A surface of tryptophans, prolines and small aliphatic side chains, interspersed with charges, poses an awkward chemical problem: a binder has to cover the greasy parts without stranding polar groups away from water. Here that surface belongs to a resolvase/invertase-type recombinase catalytic domain-containing protein from Nocardia farcinica, and the binder is a nanobody.

Target sequence: MTTAIGYIRQEHAGRDTDQLRALIEACAQRRGLDLAEIYIAELKEFMPLLVLLERMHTVHAQVVIAPTAEHIWSHRRAITEQAEMVIARPEQAWPHRHRWPLPDAVRTW

Starting nanobody: QVQLVESGGGLVQAGGSLRLSCAASRRISSFKIMAWFRQAPGKEREFVAKIRIGDGSTTYGDSVKGRFTISRDKGKNTVYLQMDSLKPEDTAVYYCAATSENIEGYEAVIYDYWGQGTQVTVSS

Modelled complex:
């Protein structure tokens, strides 16, 4: 069974942390994932991405699940270098080593 | 760097109309989604409308549905917000936003590019 870790940034959780946990848990269940833990990055956490990456390594997580985009989107490039990234609501996923579009200055259509 | 430039803001009486425009300052055809947000004083930034560039599909916030229309110019990377039946509660700074990412959602965080905003003031 593939191992997942949940990721919540407290700065985006408001008063609804239990609901956000439930979104992650339901998403892991729908996808048949073993949810090893949910990391909640507290407001005082200086480097939440680094902590997440370390916990991913410790539990051998192959998938990171965030409840909504605001918790994880700014970190998407670093996370997909290491794991599949999933957003629970609306449910969306990007594979391990997803190729993100290049930064704006060199893009042409 | 990509820049988004809003225009068309101003003062209008309740019941009136305005049309906002947003254009990339340089020619960029790679955007996937363009959107309008607004922020009234003392309030959080609110999603107004978005358009998916590839297929033209549109989505609206509940507070503006039926009154506002987002559209695009086929020949340009220009997006419009037609605002009809304006109310005093529509008074806000309106921001144009864009992302090159194919993602669903209404959160401001998914947008990489932002304009400086244009003031819309609706008087009673």
């Amino acid at each position: 069974m593939t191992t997942a870790i949940g990721y919540i940034r407290q700065e985006h959780a408001g008063r609804d942390t239990d609901q956000l946990r439930a979104l992650i848990e339901a998403c892991a269940q729908r996808r048949g994932l073993d949810l090893a833990e949910i990391y909640i990055a507290e407001l005082k956490e200086f480097m939440p991405l680094l902590v997440l990456l370390e916990r991913m390594h410790t539990v051998h997580a192959q998938v990171v699940i965030a409840p909504t985009a605001e918790h994880i989107w700014s970190h998407r490039r670093a996370i997909t270098e290491q794991a599949e990234m999933v957003i629970a609501r609306p449910e969306q996923a990007w594979p391990h080593r997803h190729r993100w579009p290049l930064p704006d200055a060199v893009r042409t259509w | 760097q990509v820049q988004l430039v809003e225009s068309g803001g101003g003062l209008v009486q309740a019941g009136g109309s305005l049309r906002l425009s947003c254009a990339a300052s340089r020619r960029i055809s790679s955007f996937k989604i363009m959107a309008w947000f607004r922020q009234a004083p003392g309030k959080e930034r609110e999603f107004v409308a978005k358009i998916r560039i590839g297929d033209g599909s549109t989505t609206y916030g509940d507070s503006v549905k039926g009154r506002f229309t987002i559209s695009r110019d086929k020949g340009k990377n220009t997006v419009y917000l037609q605002m009809d039946s304006l109310k005093p509660e529509d008074t806000a700074v309106y921001y144009c936003a864009a992302t090159s990412e194919n993602i669903e959602g209404y959160e401001a965080v998914i947008y990489d590019y932002w304009g400086q905003g244009t003031q819309v003031t609706v008087s009673s």

Residues are numbered sequentially along each chain, not by an antibody scheme. All structures and binding effects come from computation rather than experiment.

At the outset, CDR3 makes most of the contacts. Its E101, I103, V109 and I110 gather around the target's W73, while its E101 and D112 form salt bridges with target R76. Every mutation is in the nanobody.

The first design, V109->L, is expected to reduce affinity sharply. The valine rests against A69, E70 and W73 in a helical part of the target, whereas the leucine variant cannot be placed reliably, so no new contacts explain the loss. The starting sequence stays.

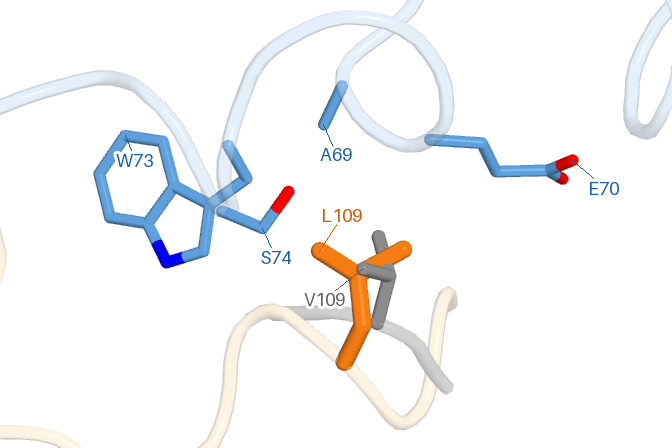
V109->L near target A69, E70, W73 and S74, with the old side chain gray, the new one orange and target residues blue. Only one of the repeated predictions is pictured each time, with dashes for its possible hydrogen bonds; the text follows the consensus of the predictions, so the two can differ.

Combining S100->L, I103->V, G105->F and I110->A gives a predicted gain. Where glycine has no lasting contact, F105 lays its ring against target A69, W73, I87 and P90, a nonpolar patch well suited to a phenyl group. L100 sits against target P101, which serine only grazes, and the backbone of binder N102 gains a hydrogen bond to target Q92. In exchange, V103 keeps target W73 but loses W94, A110 hardly reaches W73, and binder D112 loses its salt bridge. The added nonpolar contact plausibly outweighs these costs, though no single mutation can take the credit. All four are carried forward.

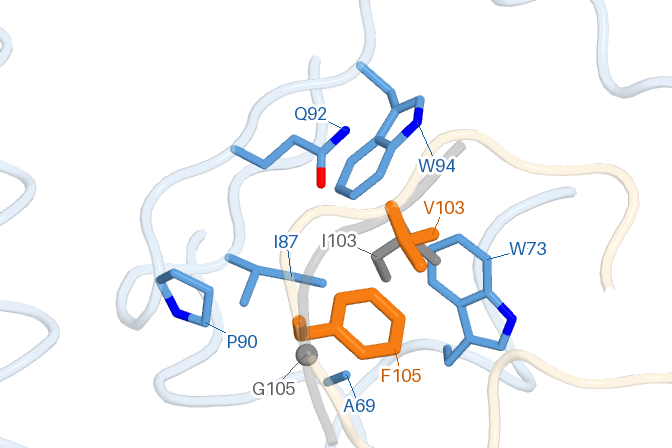
I103->V and G105->F among target A69, W73, I87, P90, Q92 and W94.

On that background, F105->S comes out behind in the prediction. Serine only brushes target A69 and P90 and gives up W73 and I87. Binder V103 picks up target W94, and binder E107 finds hydrogen bonds to target T68 and the A69 backbone, but these do not compensate. The phenyl ring seems to matter in its own right, and it is kept.

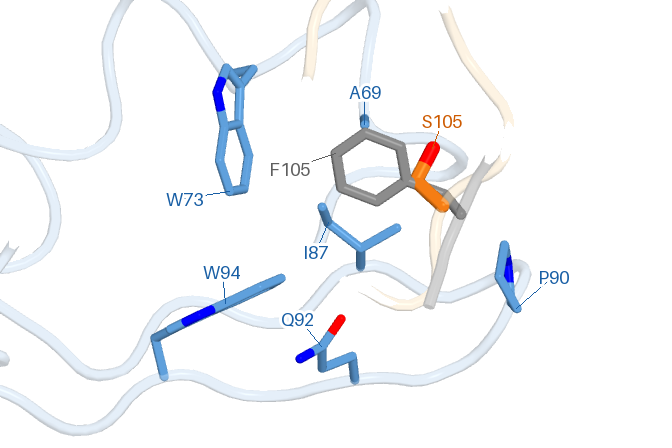
F105->S with target A69, W73, I87 and P90.

With R26->L, S29->G, E104->Q and Y113->H, predicted affinity decreases steeply. Position 26 trades a glancing contact with target R107 for one with T108, position 29 stays uninvolved, and H113 loses the tyrosine's light touch on target P103 and D104. Q104 keeps the glutamate's contacts. Such small changes do not explain so large a loss, and the set is dropped.

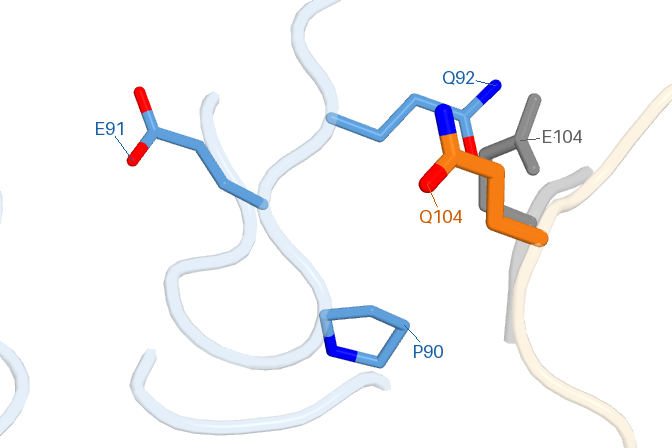
E104->Q beside target P90, E91 and Q92.

V103->L is computed to be unfavorable. Both side chains lie against target W73, and the variant even adds contacts elsewhere, including binder F105 against target W94. Perhaps the beta-branched valine holds the loop in a more suitable shape, but the contacts do not settle it. Valine remains.

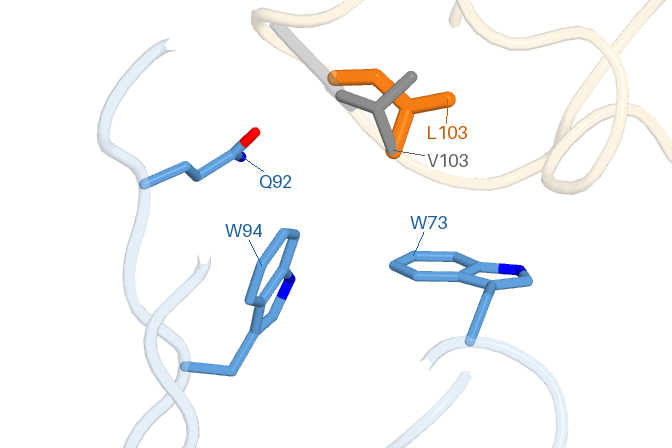
V103->L near target W73, Q92 and W94.

Taken alone, E104->Q brings a predicted loss. Either residue leans on target P90 and Q92 and hydrogen-bonds to Q92 through its backbone, so the difference may lie in the missing negative charge. The loss is smaller than when this mutation has three companions, suggesting that they carry a cost too. E104 is retained.

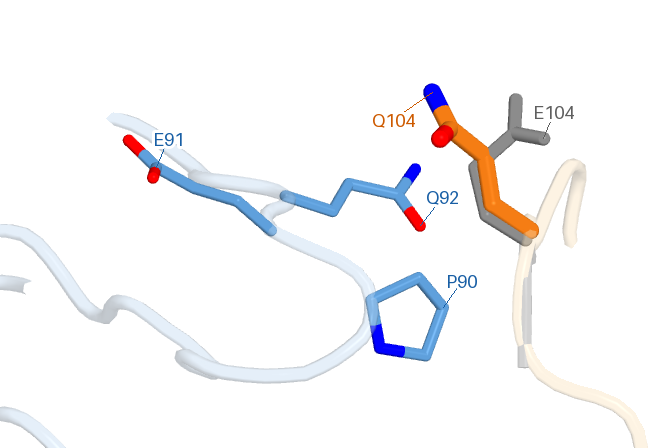
E104->Q as a single mutation, with target P90, E91 and Q92.

The next design, V109->F, is expected to enhance affinity. In the best design so far, the valine contacts only target W73; phenylalanine spans A69, E70 and W73, although binder E101 loses its contact with that tryptophan. A flat aromatic ring probably covers this helical surface more fully. Size alone is thus unlikely to explain the earlier leucine result, which may reflect shape or the different surrounding loop. F109 is carried forward.

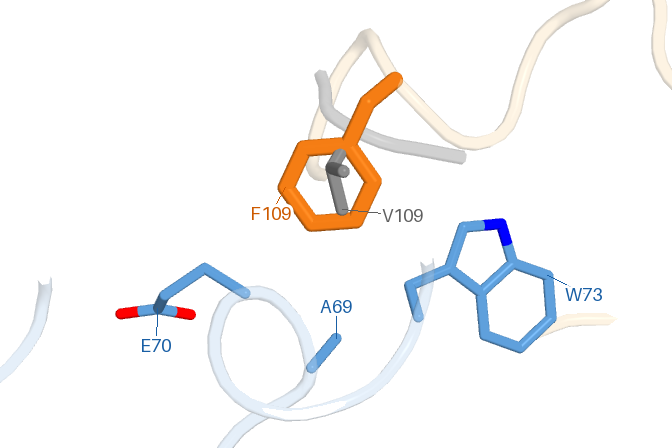
V109->F against target A69, E70 and W73.

S30->R leaves predicted affinity essentially unchanged. This CDR1 serine has no persistent partner, while arginine forms a salt bridge with target D104 and a hydrogen bond to the L102 backbone. The cost of desolvating the charges and ordering a long side chain may cancel what those bonds provide. Serine stays.

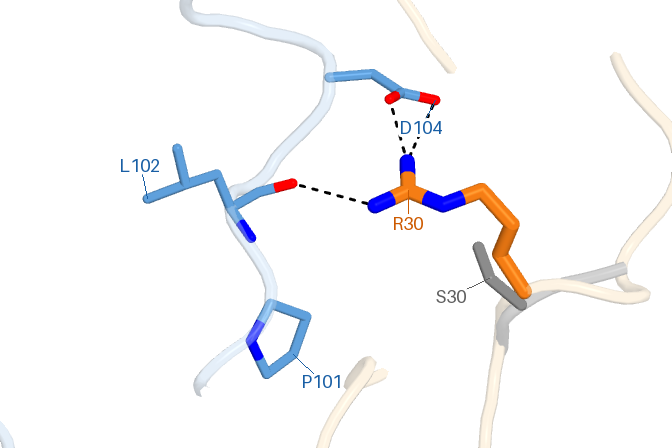
S30->R near target P101, L102 and D104.

Together, V103->I, F105->G, F109->G and A110->M produce a large predicted loss. With both rings gone, G105 merely skims target P90 and G109 skims W73. I103 still meets target W73, and M110 reaches both A69 and W73, but these aliphatic contacts apparently cannot replace the aromatic ones. None of the four is kept.

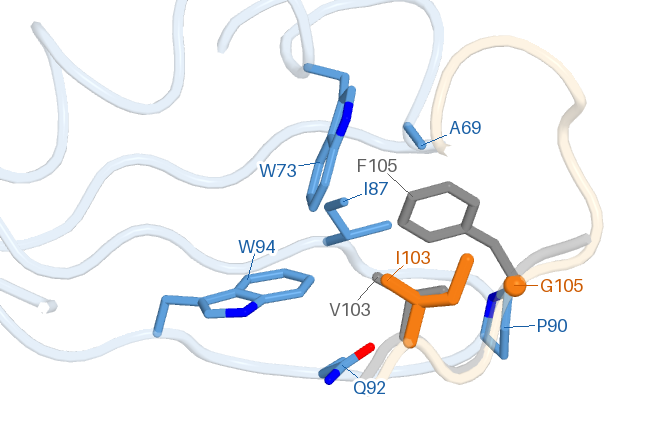
F105->G and V103->I with target A69, W73, I87, P90, Q92 and W94.

A design with R52->K, G54->S, F105->G and A110->L comes out far behind in the prediction. The two CDR2 positions make no stable contact before or after. L110 settles against target W73, but G105 leaves the nonpolar patch, and the nanobody shifts on the target. Removal of the ring is a likely contributor, given the serine result, although the leucine could also be costly. The best design so far stands.

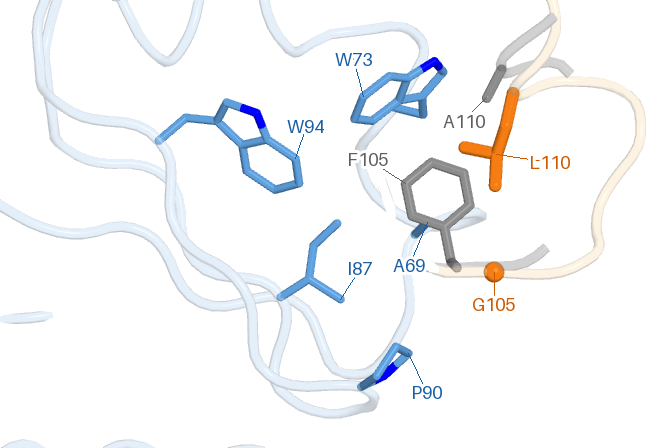
F105->G and A110->L with target A69, W73, I87, P90 and W94.

The combination of E101->W, E104->M, F105->E and F109->R is computed to be strongly unfavorable. No trustworthy bound structure emerges, so only the old contacts offer clues. Binder E101 hydrogen-bonds to target W94 and H98, an acceptor role that a tryptophan side chain cannot fill, and both phenylalanines give way to charged residues that seem ill suited to largely nonpolar surroundings. The design is set aside.

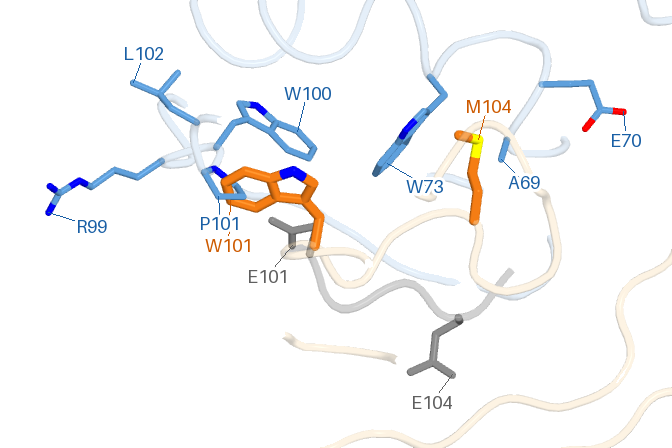
E101->W and E104->M, laid onto the earlier design's pose, with target residues including W73, R99, W100 and P101.

F109->Y is expected to reduce affinity greatly. Tyrosine keeps the contacts with target A69, E70 and W73 and adds a hydrogen bond to the E70 backbone, so the contacts give no obvious reason. The hydroxyl may lose more on leaving water than the bond repays, or it may nudge the ring out of position. Phenylalanine is retained.

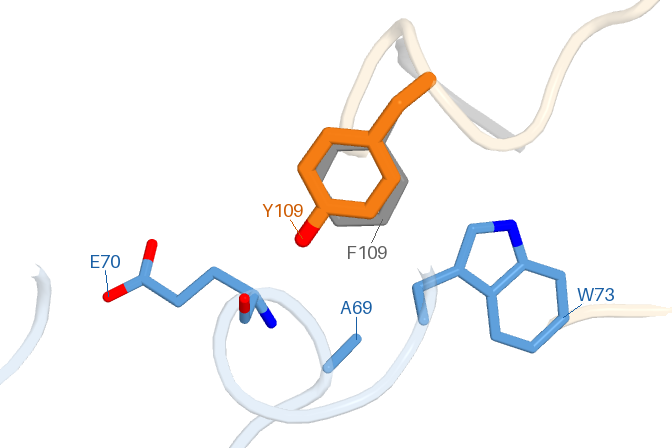
F109->Y beside target A69, E70 and W73.

For I28->V, F105->W, E107->L and Y113->F, the result is a heavy predicted loss. Beforehand, binder I28 has no regular contact, Y113 grazes target P103, and E107 sits near the like charge of target E70; afterward, the binding mode is uncertain. Removing that repulsion might be expected to help, while an indole may be too bulky at position 105, but the effects cannot be separated. All four are discarded.

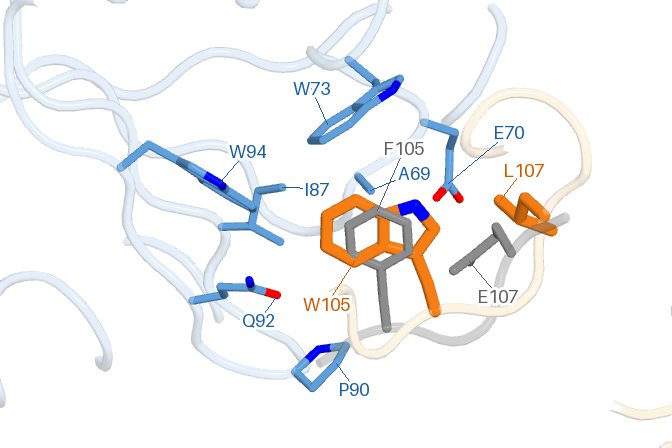
F105->W and E107->L with target A69, E70, W73, I87 and P90.

With Y106->N, predicted affinity increases. Neither residue makes sustained contact with the target, and the one contact gained is binder A110 settling onto target W73. The effect is presumably indirect, perhaps because asparagine tolerates backbone conformations that help the loop turn between its two phenylalanines. This becomes the best design so far.

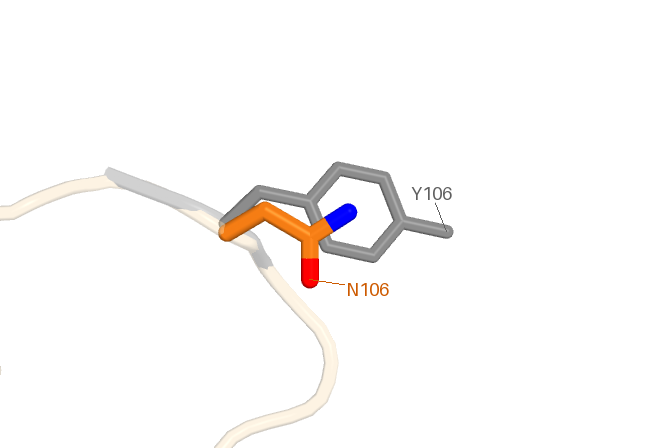
Y106->N in CDR3, with no target residue near enough to be drawn.

A110->L falls well behind in the prediction, by a large margin. Leucine contacts target W73 as alanine does, but binder F105 exchanges W73 for W94, and binder E101 loses its hydrogen bonds to target W94 and H98. The extra bulk appears to disturb its neighbors, so alanine stays.

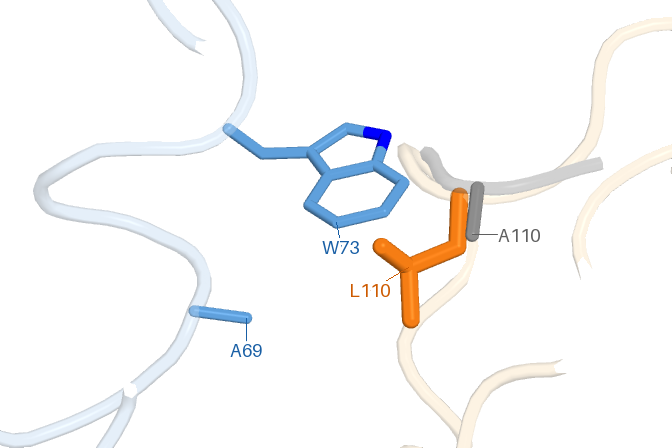
A110->L next to target A69 and W73.

Introducing E101->D, V103->F, F105->D and A110->F is computed to be highly unfavorable. The variant has no dependable placement, which leaves the cause open. Aspartate may be too short for the hydrogen bonds of binder E101, D105 would face the nonpolar patch with a charge, and two new rings could crowd target W73 where valine and alanine fit. These mutations are not kept.

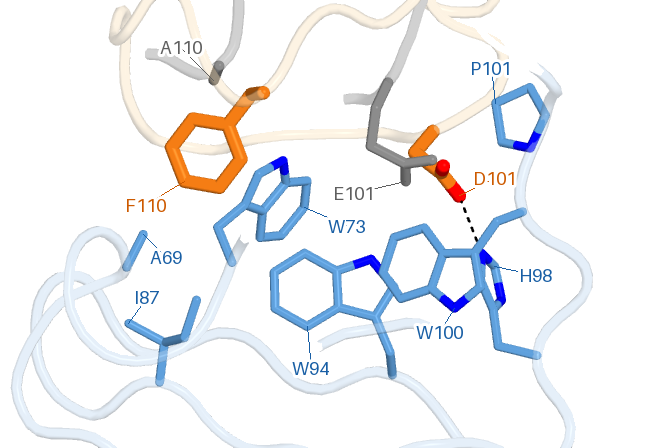
E101->D and A110->F with target residues including W73, W94, H98 and W100.

The best design overall carries S100->L, I103->V, G105->F, Y106->N, V109->F and I110->A, all in CDR3. It comes out far ahead of the start in the prediction, with a confidently modelled interface.

Final sequence: QVQLVESGGGLVQAGGSLRLSCAASRRISSFKIMAWFRQAPGKEREFVAKIRIGDGSTTYGDSVKGRFTISRDKGKNTVYLQMDSLKPEDTAVYYCAATLENVEFNEAFAYDYWGQGTQVTVSS

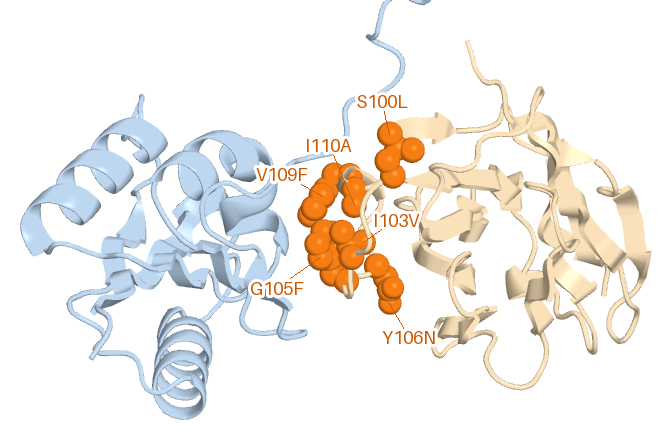
The whole final complex, with the target pale blue, the nanobody pale orange and side chains that differ from the start as orange spheres.

For this target, the predictions favor a CDR3 that surrounds target W73 with nonpolar side chains of particular shapes. Binder F105 covers target A69, W73, I87 and P90, and binder F109 covers A69, E70 and W73. Beside the rings, compact V103 and A110 are each preferred to leucine, and N106 is preferred to tyrosine despite making no steady contact. Around this core, binder L100 rests on target P101, binder E101 hydrogen-bonds to target W94 and H98, and the backbones of binder N102 and E104 engage target Q92, with glutamate favored over glutamine at 104.

The predictions disfavor losing the ring at 105, placing leucine or tyrosine at 109, and the combinations that put charges at those positions. They also show no automatic reward for an extra hydrogen bond or salt bridge, so a new polar contact is best judged by whether the packing around target W73 survives and whether the bond is likely to repay the water it displaces.